Interviewer: What is the target, and where does the binder sit?

Designer: The target is profilin, an actin-binding protein, from Rhabditida nematodes. The binder is a nanobody facing helices near the two ends of the profilin chain.

Interviewer: The target sequence is: MSGWNAYIDNLMSSSDGIKKAAIIGYPDASVWAHSEGAALFNVIEPELKKFASLFDNINAVPSTGADLEGIHYIVPRIDENLIFGKKDKSGFFAAKTKSVILIAIYEGENAVGSEVRSAVEKLAEYLTDSGY

The starting nanobody is: QVQLQESGGGLVQAGGSLRLSCTTSGFKSNFFVDSWFRQAPGEEREFVGAIGLAGDRTDYADSVKGRFTISRDNAKNTFYLQMNSLKTEDTAVYYCAKGSRLRGYRSESAYEYWGQGTQVTVSS

Predicted complex (target, then binder):
């Protein structure tokens, strides 16, 4: 819906390093919104279902890593309801609320990653306060 | 540079209408709540209404419910206050504001950035 695209636009504008973003339902991995055009977030349903299930046992994720868009990321860090994935100079932050998972894929060094983490966490807090 | 600019204020007869606009620029951070406040002479600034980032969540002060409507156009970085059935008690300086949190949105303290204000005067 157009309202959920506003959150994608917010994520994409929060850091120049964010290249793609998506919001998917938890636990069903249904796509609620995603970035389009040159920033197309292009994942197939089985991969998204597997990705969403990582939050079912988040403490195991550092040992297995995570896949998005056919790319394998190591997971050097997790926090409550937050997964950080890294591949070369690219990475992602994914945060789960009660109803959704926010995903931002970025390129850049640690300072960019910190900026992306902050953007993802602040939107997650807003959505949680909104009842999601 | 972060800026908010109100426009559309003026003098109107009681029972009339005005539409205020707040144009925003320079925002790269997570500001999820837009609001209108007003301040009459000798009074404290009071909440008028708020709208969430997606535009589907609104709330209003009891004194303006049913008469005022907040809306937004994200493509234009602008949000609006449509004021209908204006009363002399609505005479005030109207301020737009942007905040980062939904919690506490009725309080001035929830908002990090403010416009300079636009005068609305309702004559009898």
């Amino acid at each position: 819906m157009s309202g959920w695209n506003a959150y994608i636009d917010n994520l994409m504008s929060s850091s120049d390093g964010i290249k793609k973003a998506a919001i998917i339902g938890y636990p069903d991995a249904s796509v609620w919104a995603h970035s389009e055009g040159a920033a197309l977030f292009n994942v197939i349903e089985p991969e998204l279902k597997k990705f969403a299930s990582l939050f079912d046992n988040i403490n195991a994720v550092p040992s297995t890593g995570a896949d998005l868009e056919g790319i394998h990321y190591i997971v050097p860090r997790i926090d409550e309801n937050l997964i950080f994935g890294k591949k070369d100079k690219s990475g992602f932050f994914a945060a789960k609320t009660k109803s959704v998972i926010l995903i931002a894929i970025y390129e850049g060094e640690n300072a960019v990653g910190s900026e992306v983490r902050s953007a993802v966490e602040k939107l997650a807090e807003y959505l949680t306060d909104s009842g999601y | 540079q972060v800026q908010l600019q109100e426009s559309g204020g003026g003098l109107v007869q009681a029972g009339g209408s005005l539409r205020l606009s707040c144009t925003t620029s320079g925002f790269k951070s997570n500001f999820f709540v837009d609001s209108w406040f007003r301040q009459a002479p000798g009074e404290e600034r009071e909440f008028v209404g708020a709208i969430g980032l997606a535009g589907d969540r609104t709330d209003y002060a009891d004194s303006v419910k049913g008469r005022f409507t907040i809306s937004r156009d994200n493509a234009k970085n602008t949000f609006y206050l449509q004021m209908n059935s204006l009363k002399t008690e609505d005479t005030a300086v109207y301020y737009c504001a942007k905040g980062s949190r939904l919690r506490g949105y009725r309080s001035e303290s929830a908002y990090e950035y403010w416009g300079q204000g636009t005068q609305v005067t309702v004559s009898s």

How should we read the comparisons?

Designer: All structures and outcomes here are computed, with predicted interfaces judged and nothing measured. Each mutant is built on the best design so far, the incumbent, and compared with it. Numbering runs sequentially along each chain, without an antibody scheme.

Interviewer: How's binding affected by A54P?

Designer: Very negatively, in the prediction, so A54 stays. This CDR2 alanine rests against target G3 and Y7, and with proline the nanobody cannot be placed reliably. Proline's ring may crowd that spot or restrict the loop's backbone.

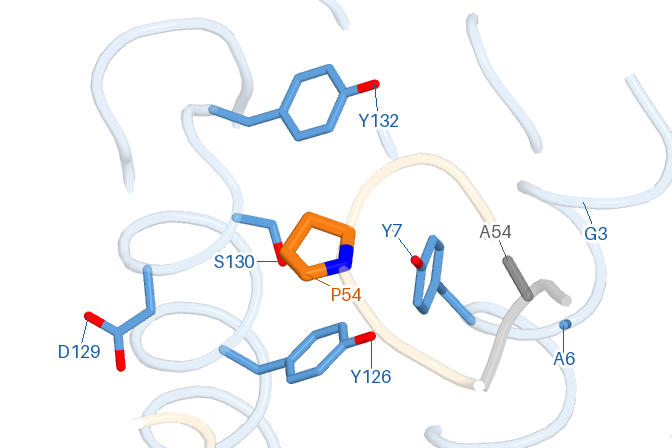
A54P overlaid on the earlier pose near target G3, A6 and Y7, with the old side chain gray, the new one orange and target residues blue. Each close-up shows one of several predicted models, with close polar atoms joined by dashes; the text follows the consensus of the predictions, so the two can differ.

Interviewer: Evaluate K28R+S29A+R103P: better binder, worse binder, or equivalent?

Designer: Predicted to be about equivalent, so the incumbent stands. In CDR1, position 28 loses a faint touch on target S13, while A29 gains contact with target N10 and S14, including a backbone hydrogen bond to N10. In CDR3, P103 still touches target D129 but cannot form arginine's salt bridge. Gains and losses may cancel.

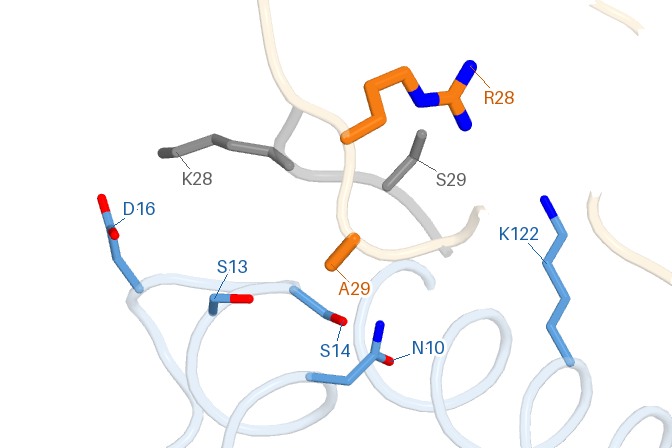
S29A and K28R near target N10, S13 and S14.

Interviewer: Consider N30Y. Does it raise, lower, or preserve binding?

Designer: It roughly preserves predicted binding and is not kept. N30 in CDR1 lies against target K122, and tyrosine also reaches target A119. The ring apparently fits this version of the loop but adds little.

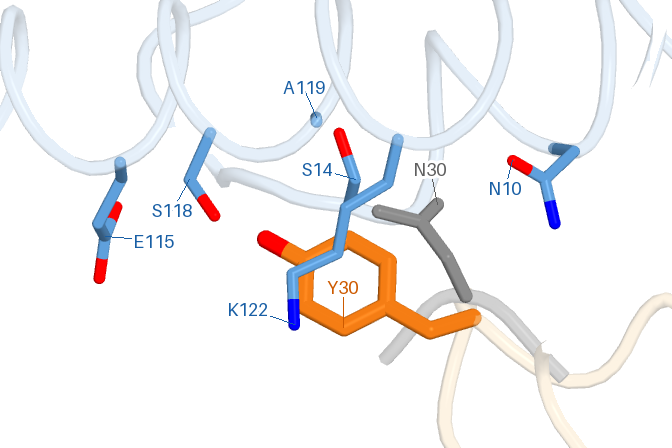
N30Y near target A119 and K122.

Interviewer: Does S29G make the association less stable?

Designer: No, the modelled association becomes more stable, and this is the new incumbent. Serine only grazes target N10, whereas glycine's backbone hydrogen-bonds to target S13. Glycine's flexibility probably lets CDR1 turn its backbone toward the helix.

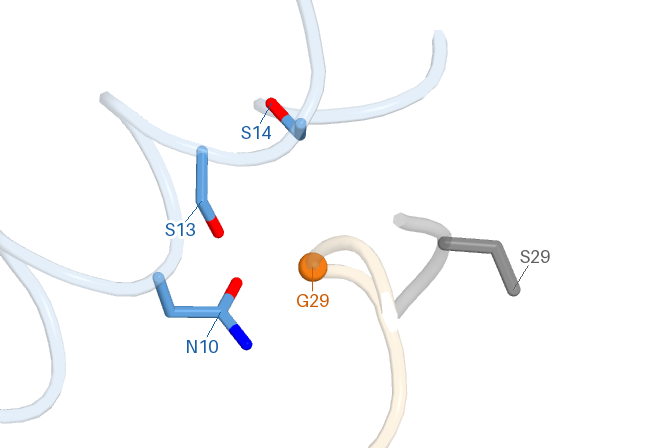
S29G near target N10, S13 and S14.

Interviewer: Good or bad for binding: N30G?

Designer: Bad, by prediction, so N30 stays. Position 30 keeps its backbone hydrogen bond to target N10 but stops touching K122. Binder F31 gains contact with target N10, L11 and K122, while binder F32 loses K122 and L123, and G29 loses its bond to target S13. That suggests the loop rearranges unfavorably.

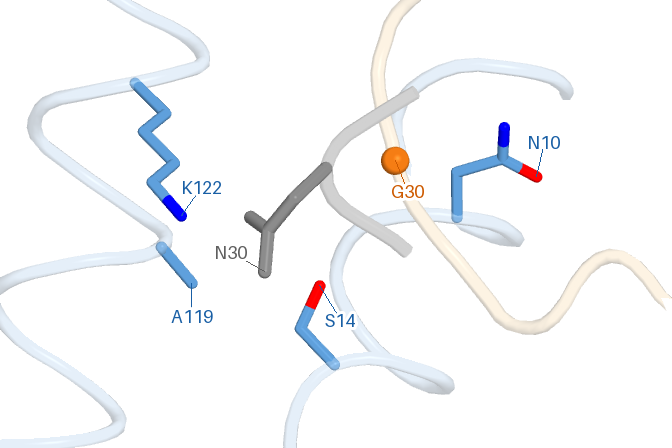
N30G near target N10 and K122.

Interviewer: State how V33I alters the interaction.

Designer: The predicted interaction is enhanced, and I33 is carried forward. Valine at this CDR1 position just brushes target Y126, and the slightly larger isoleucine has no consistent target contact in this mutant. The contacts don't explain the gain.

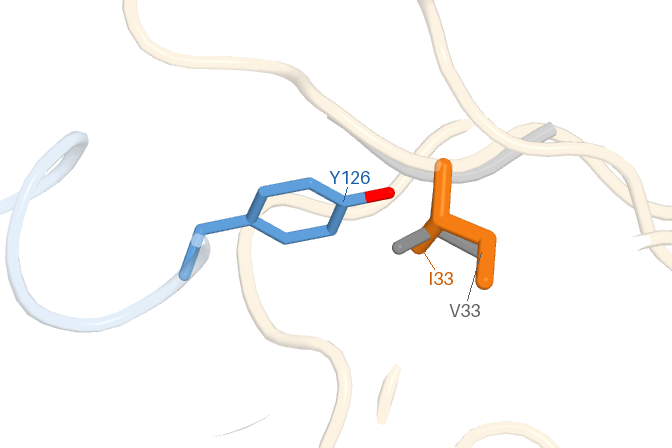
V33I near target Y126.

Interviewer: How's binding affected by F32Y?

Designer: Very negatively, as modelled, so F32 stays. This CDR1 ring nestles among target N10, K122, L123 and Y126, touching both helices. Tyrosine adds only a hydroxyl, yet no dependable binding arrangement emerges. The likely cause is a snug, partly hydrophobic space that cannot accommodate a polar tip.

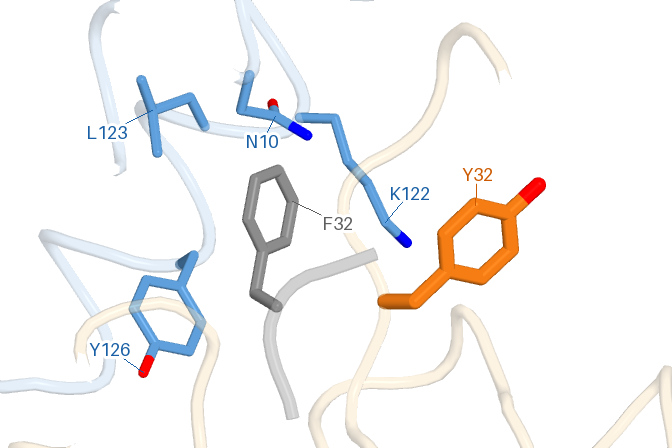
F32Y near target N10, K122, L123 and Y126.

Interviewer: Evaluate G52F: better, worse, or equivalent?

Designer: A better predicted binder, and the new incumbent. Either residue at this CDR2 position only skims target Y126. Elsewhere, binder K28 gains contact with target S14, N30 hydrogen-bonds to that serine, and G29 bonds backbone to backbone with target S13, although binder R57 stops resting against target S130. The benefit may be indirect, through how the nanobody sits.

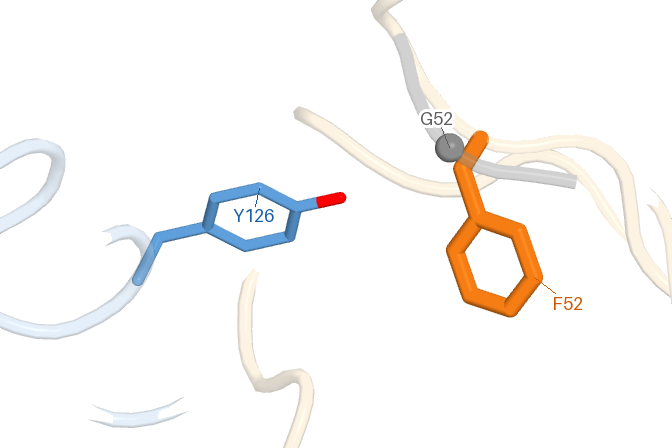
G52F near target Y126.

Interviewer: Consider K28S. Does it raise, lower, or preserve binding?

Designer: It lowers predicted binding and is dropped. Lysine here lies along target S14 and forms a salt bridge with target E115. Serine holds neither contact, presumably because it is short and uncharged.

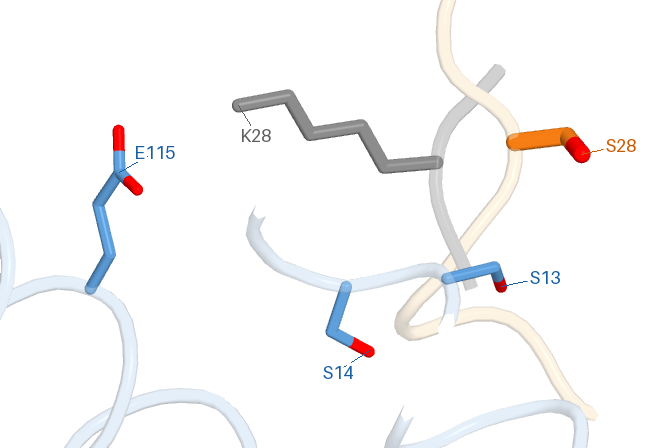
K28S near target S13, S14 and E115.

Interviewer: Does K28R+N30G+A110E make the association less stable?

Designer: No, it is predicted to become more stable, and all three replacements join the incumbent. R28 keeps lysine's contacts and adds a hydrogen bond to the backbone of target S14. Position 30 trades a hydrogen bond to S14 and packing against target A119 and K122 for backbone hydrogen bonds to target N10 and K122. In CDR3, position 110 has no lasting target contact either way, while R101 gains a salt bridge with target E125.

N30G alone is unfavorable in an earlier incumbent, so context seems to matter, and no single replacement can take the credit.

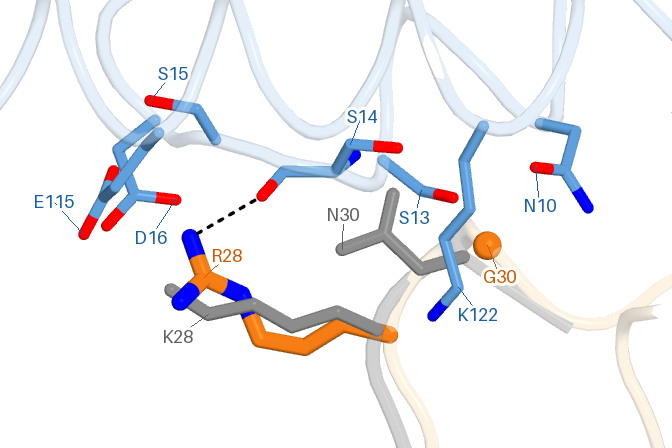
N30G and K28R near target N10, S14, E115 and K122.

Interviewer: Good or bad for binding: G30Y?

Designer: Very bad, in the prediction, so G30 stays. Tyrosine keeps the backbone bond to target N10 and touches K122 but no longer hydrogen-bonds to it. Binder G29 loses its backbone pairing with target S13, F31 its bond to target N10, and A54 its contact with target Y7. Since the starting design tolerates tyrosine here, the loop may now sit in a way that leaves less room.

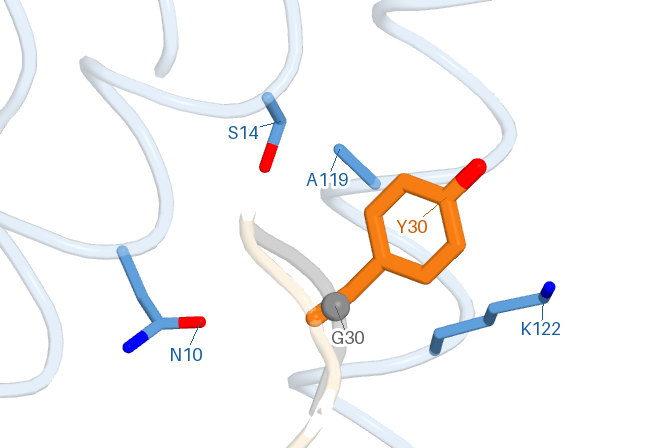
G30Y near target N10, S14, A119 and K122.

Interviewer: State how F31Y alters the interaction.

Designer: It leaves the predicted interaction essentially unaltered, and F31 remains. Both residues hydrogen-bond to target N10 through the CDR1 backbone, which is probably why an extra hydroxyl on the ring matters little.

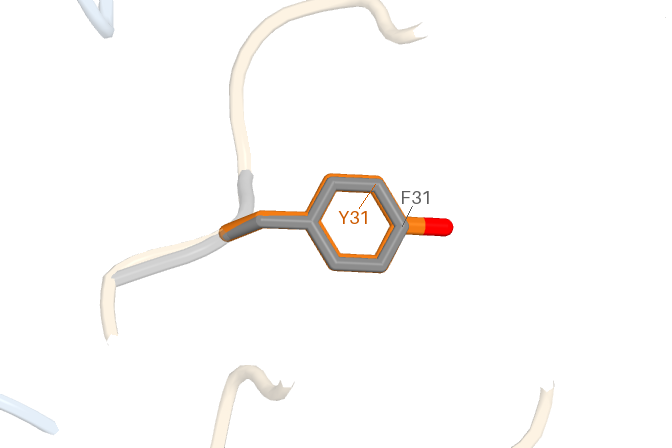
F31Y, with no target residue close enough to be drawn.

Interviewer: How's binding affected by R28Y?

Designer: Negatively, as computed, so R28 stays. Tyrosine touches and hydrogen-bonds to target S13, giving up arginine's contacts with S14 and the salt bridge with E115. Binder G29 and G30 also lose hydrogen bonds to target S13 and K122, respectively. As with serine, the missing positive charge is a plausible cause.

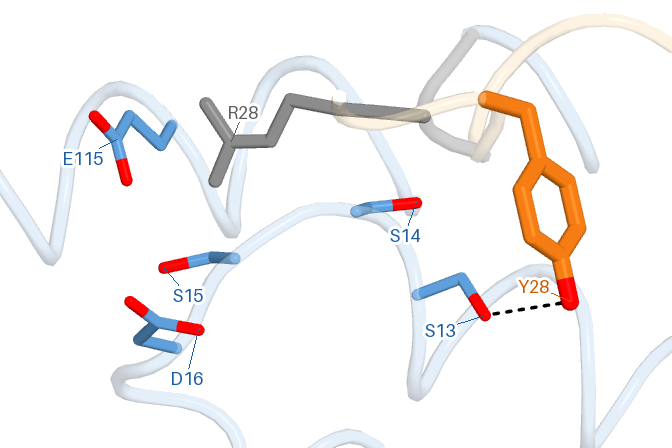
R28Y near target S13, S14 and E115.

Interviewer: Evaluate L102I: better, worse, or equivalent?

Designer: About equivalent in predicted binding, so L102 remains. This CDR3 leucine lies across target Y126, D129 and S130. Isoleucine, similarly sized and hydrophobic, retains Y126 and D129, which appears to suffice.

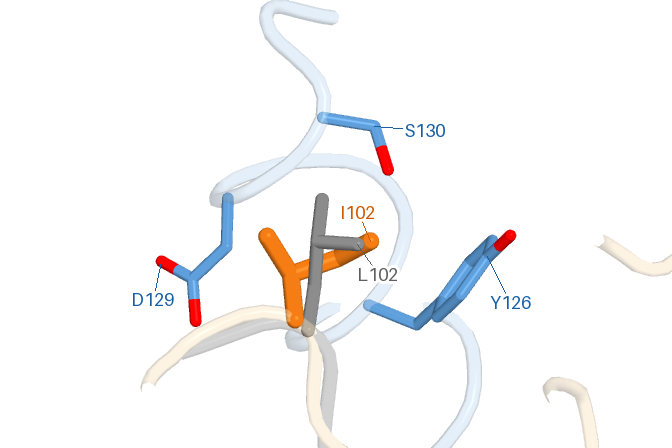
L102I near target Y126, D129 and S130.

Interviewer: Consider I33L+S100L+L102F. Does it raise, lower, or preserve binding?

Designer: It lowers predicted binding sharply, and the incumbent stands. By now I33 rests against target Y126, which L33 hardly reaches. In CDR3, L100 loses serine's faint contacts with target K122 and Y126, while F102 keeps leucine's partners. Binder R28 gains a hydrogen bond to the backbone of target S13, and G30 loses its bond to target K122. Packing around Y126 may be disturbed, but no one replacement can be blamed.

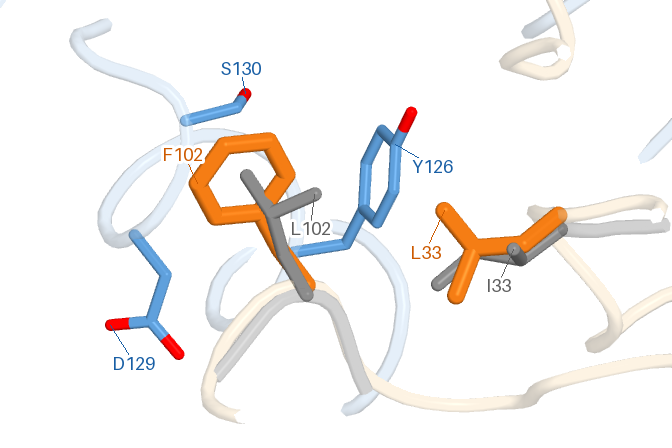
L102F and I33L near target Y126, D129 and S130.

Interviewer: Does F31Y+L53I+R101P make the association less stable?

Designer: Yes, far less stable in the prediction, so none is kept. Y31 retains the backbone bond to target N10. In CDR2, I53 keeps leucine's contacts with target A6, Y7 and N10, and both it and F52 now lean on target Y126. P101 loses the salt bridge with target E125 and may distort CDR3. F31Y alone is about neutral, so suspicion falls on the other two, whose effects cannot be separated.

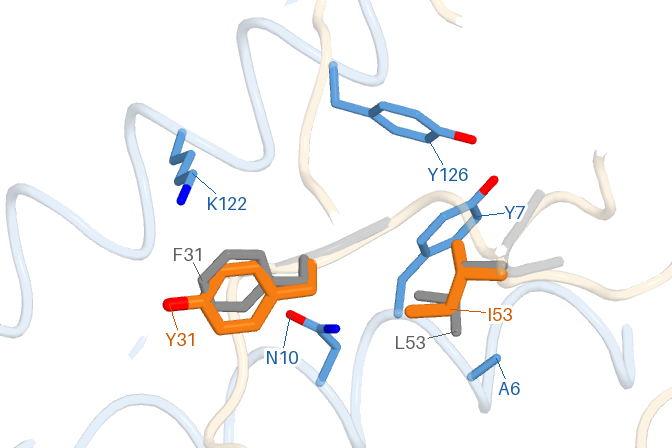
L53I and F31Y near target A6, Y7, N10 and Y126.

Interviewer: Good or bad for binding: G30L?

Designer: Bad, by prediction, so G30 stays. Leucine touches target S14, A119 and K122 and keeps the backbone bond to N10, but loses the one to K122. As with G30Y, binder G29 and F31 lose backbone bonds to target S13 and N10. Added packing seems not to repay those losses.

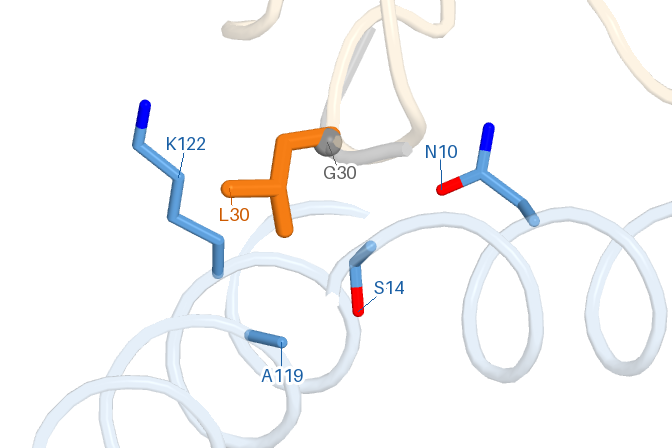
G30L near target N10, S14, A119 and K122.

Interviewer: Which design is best overall?

Designer: The one carrying K28R+S29G+N30G+V33I+G52F+A110E. It is predicted to bind far better than the start, with a confidently modelled interface.

Its sequence is: QVQLQESGGGLVQAGGSLRLSCTTSGFRGGFFIDSWFRQAPGEEREFVGAIFLAGDRTDYADSVKGRFTISRDNAKNTFYLQMNSLKTEDTAVYYCAKGSRLRGYRSESEYEYWGQGTQVTVSS

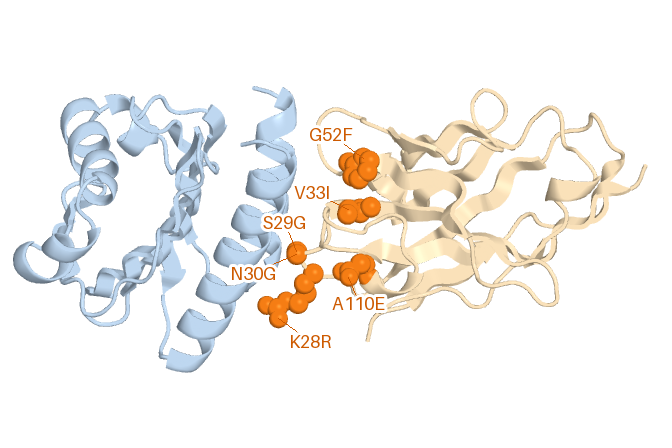
The whole final complex, with the target pale blue, the binder pale orange and side chains that differ from the start as orange spheres.

Interviewer: What does this target want from a binder?

Designer: The predictions favor a hydrophobic center: binder F32 among target N10, K122, L123 and Y126, I33 and leucine or isoleucine at 102 against Y126, and L53 with a small A54 near target Y7. Phenylalanine at 52 is also favored, perhaps indirectly.

Beside that center, they favor a CDR1 backbone that hydrogen-bonds to target N10, S13 and K122, with glycines at 29 and 30 in the final loop and either phenylalanine or tyrosine at 31. Long, positive side chains meet the target's acidic residues: binder R28 pairs with E115, R101 with E125, and R103 with E125 and D129.

They disfavor proline at binder position 54, tyrosine at 32, uncharged serine or tyrosine at 28, and bulk at 30 once those backbone bonds are in place. I33L+S100L+L102F and F31Y+L53I+R101P are disfavored as combinations.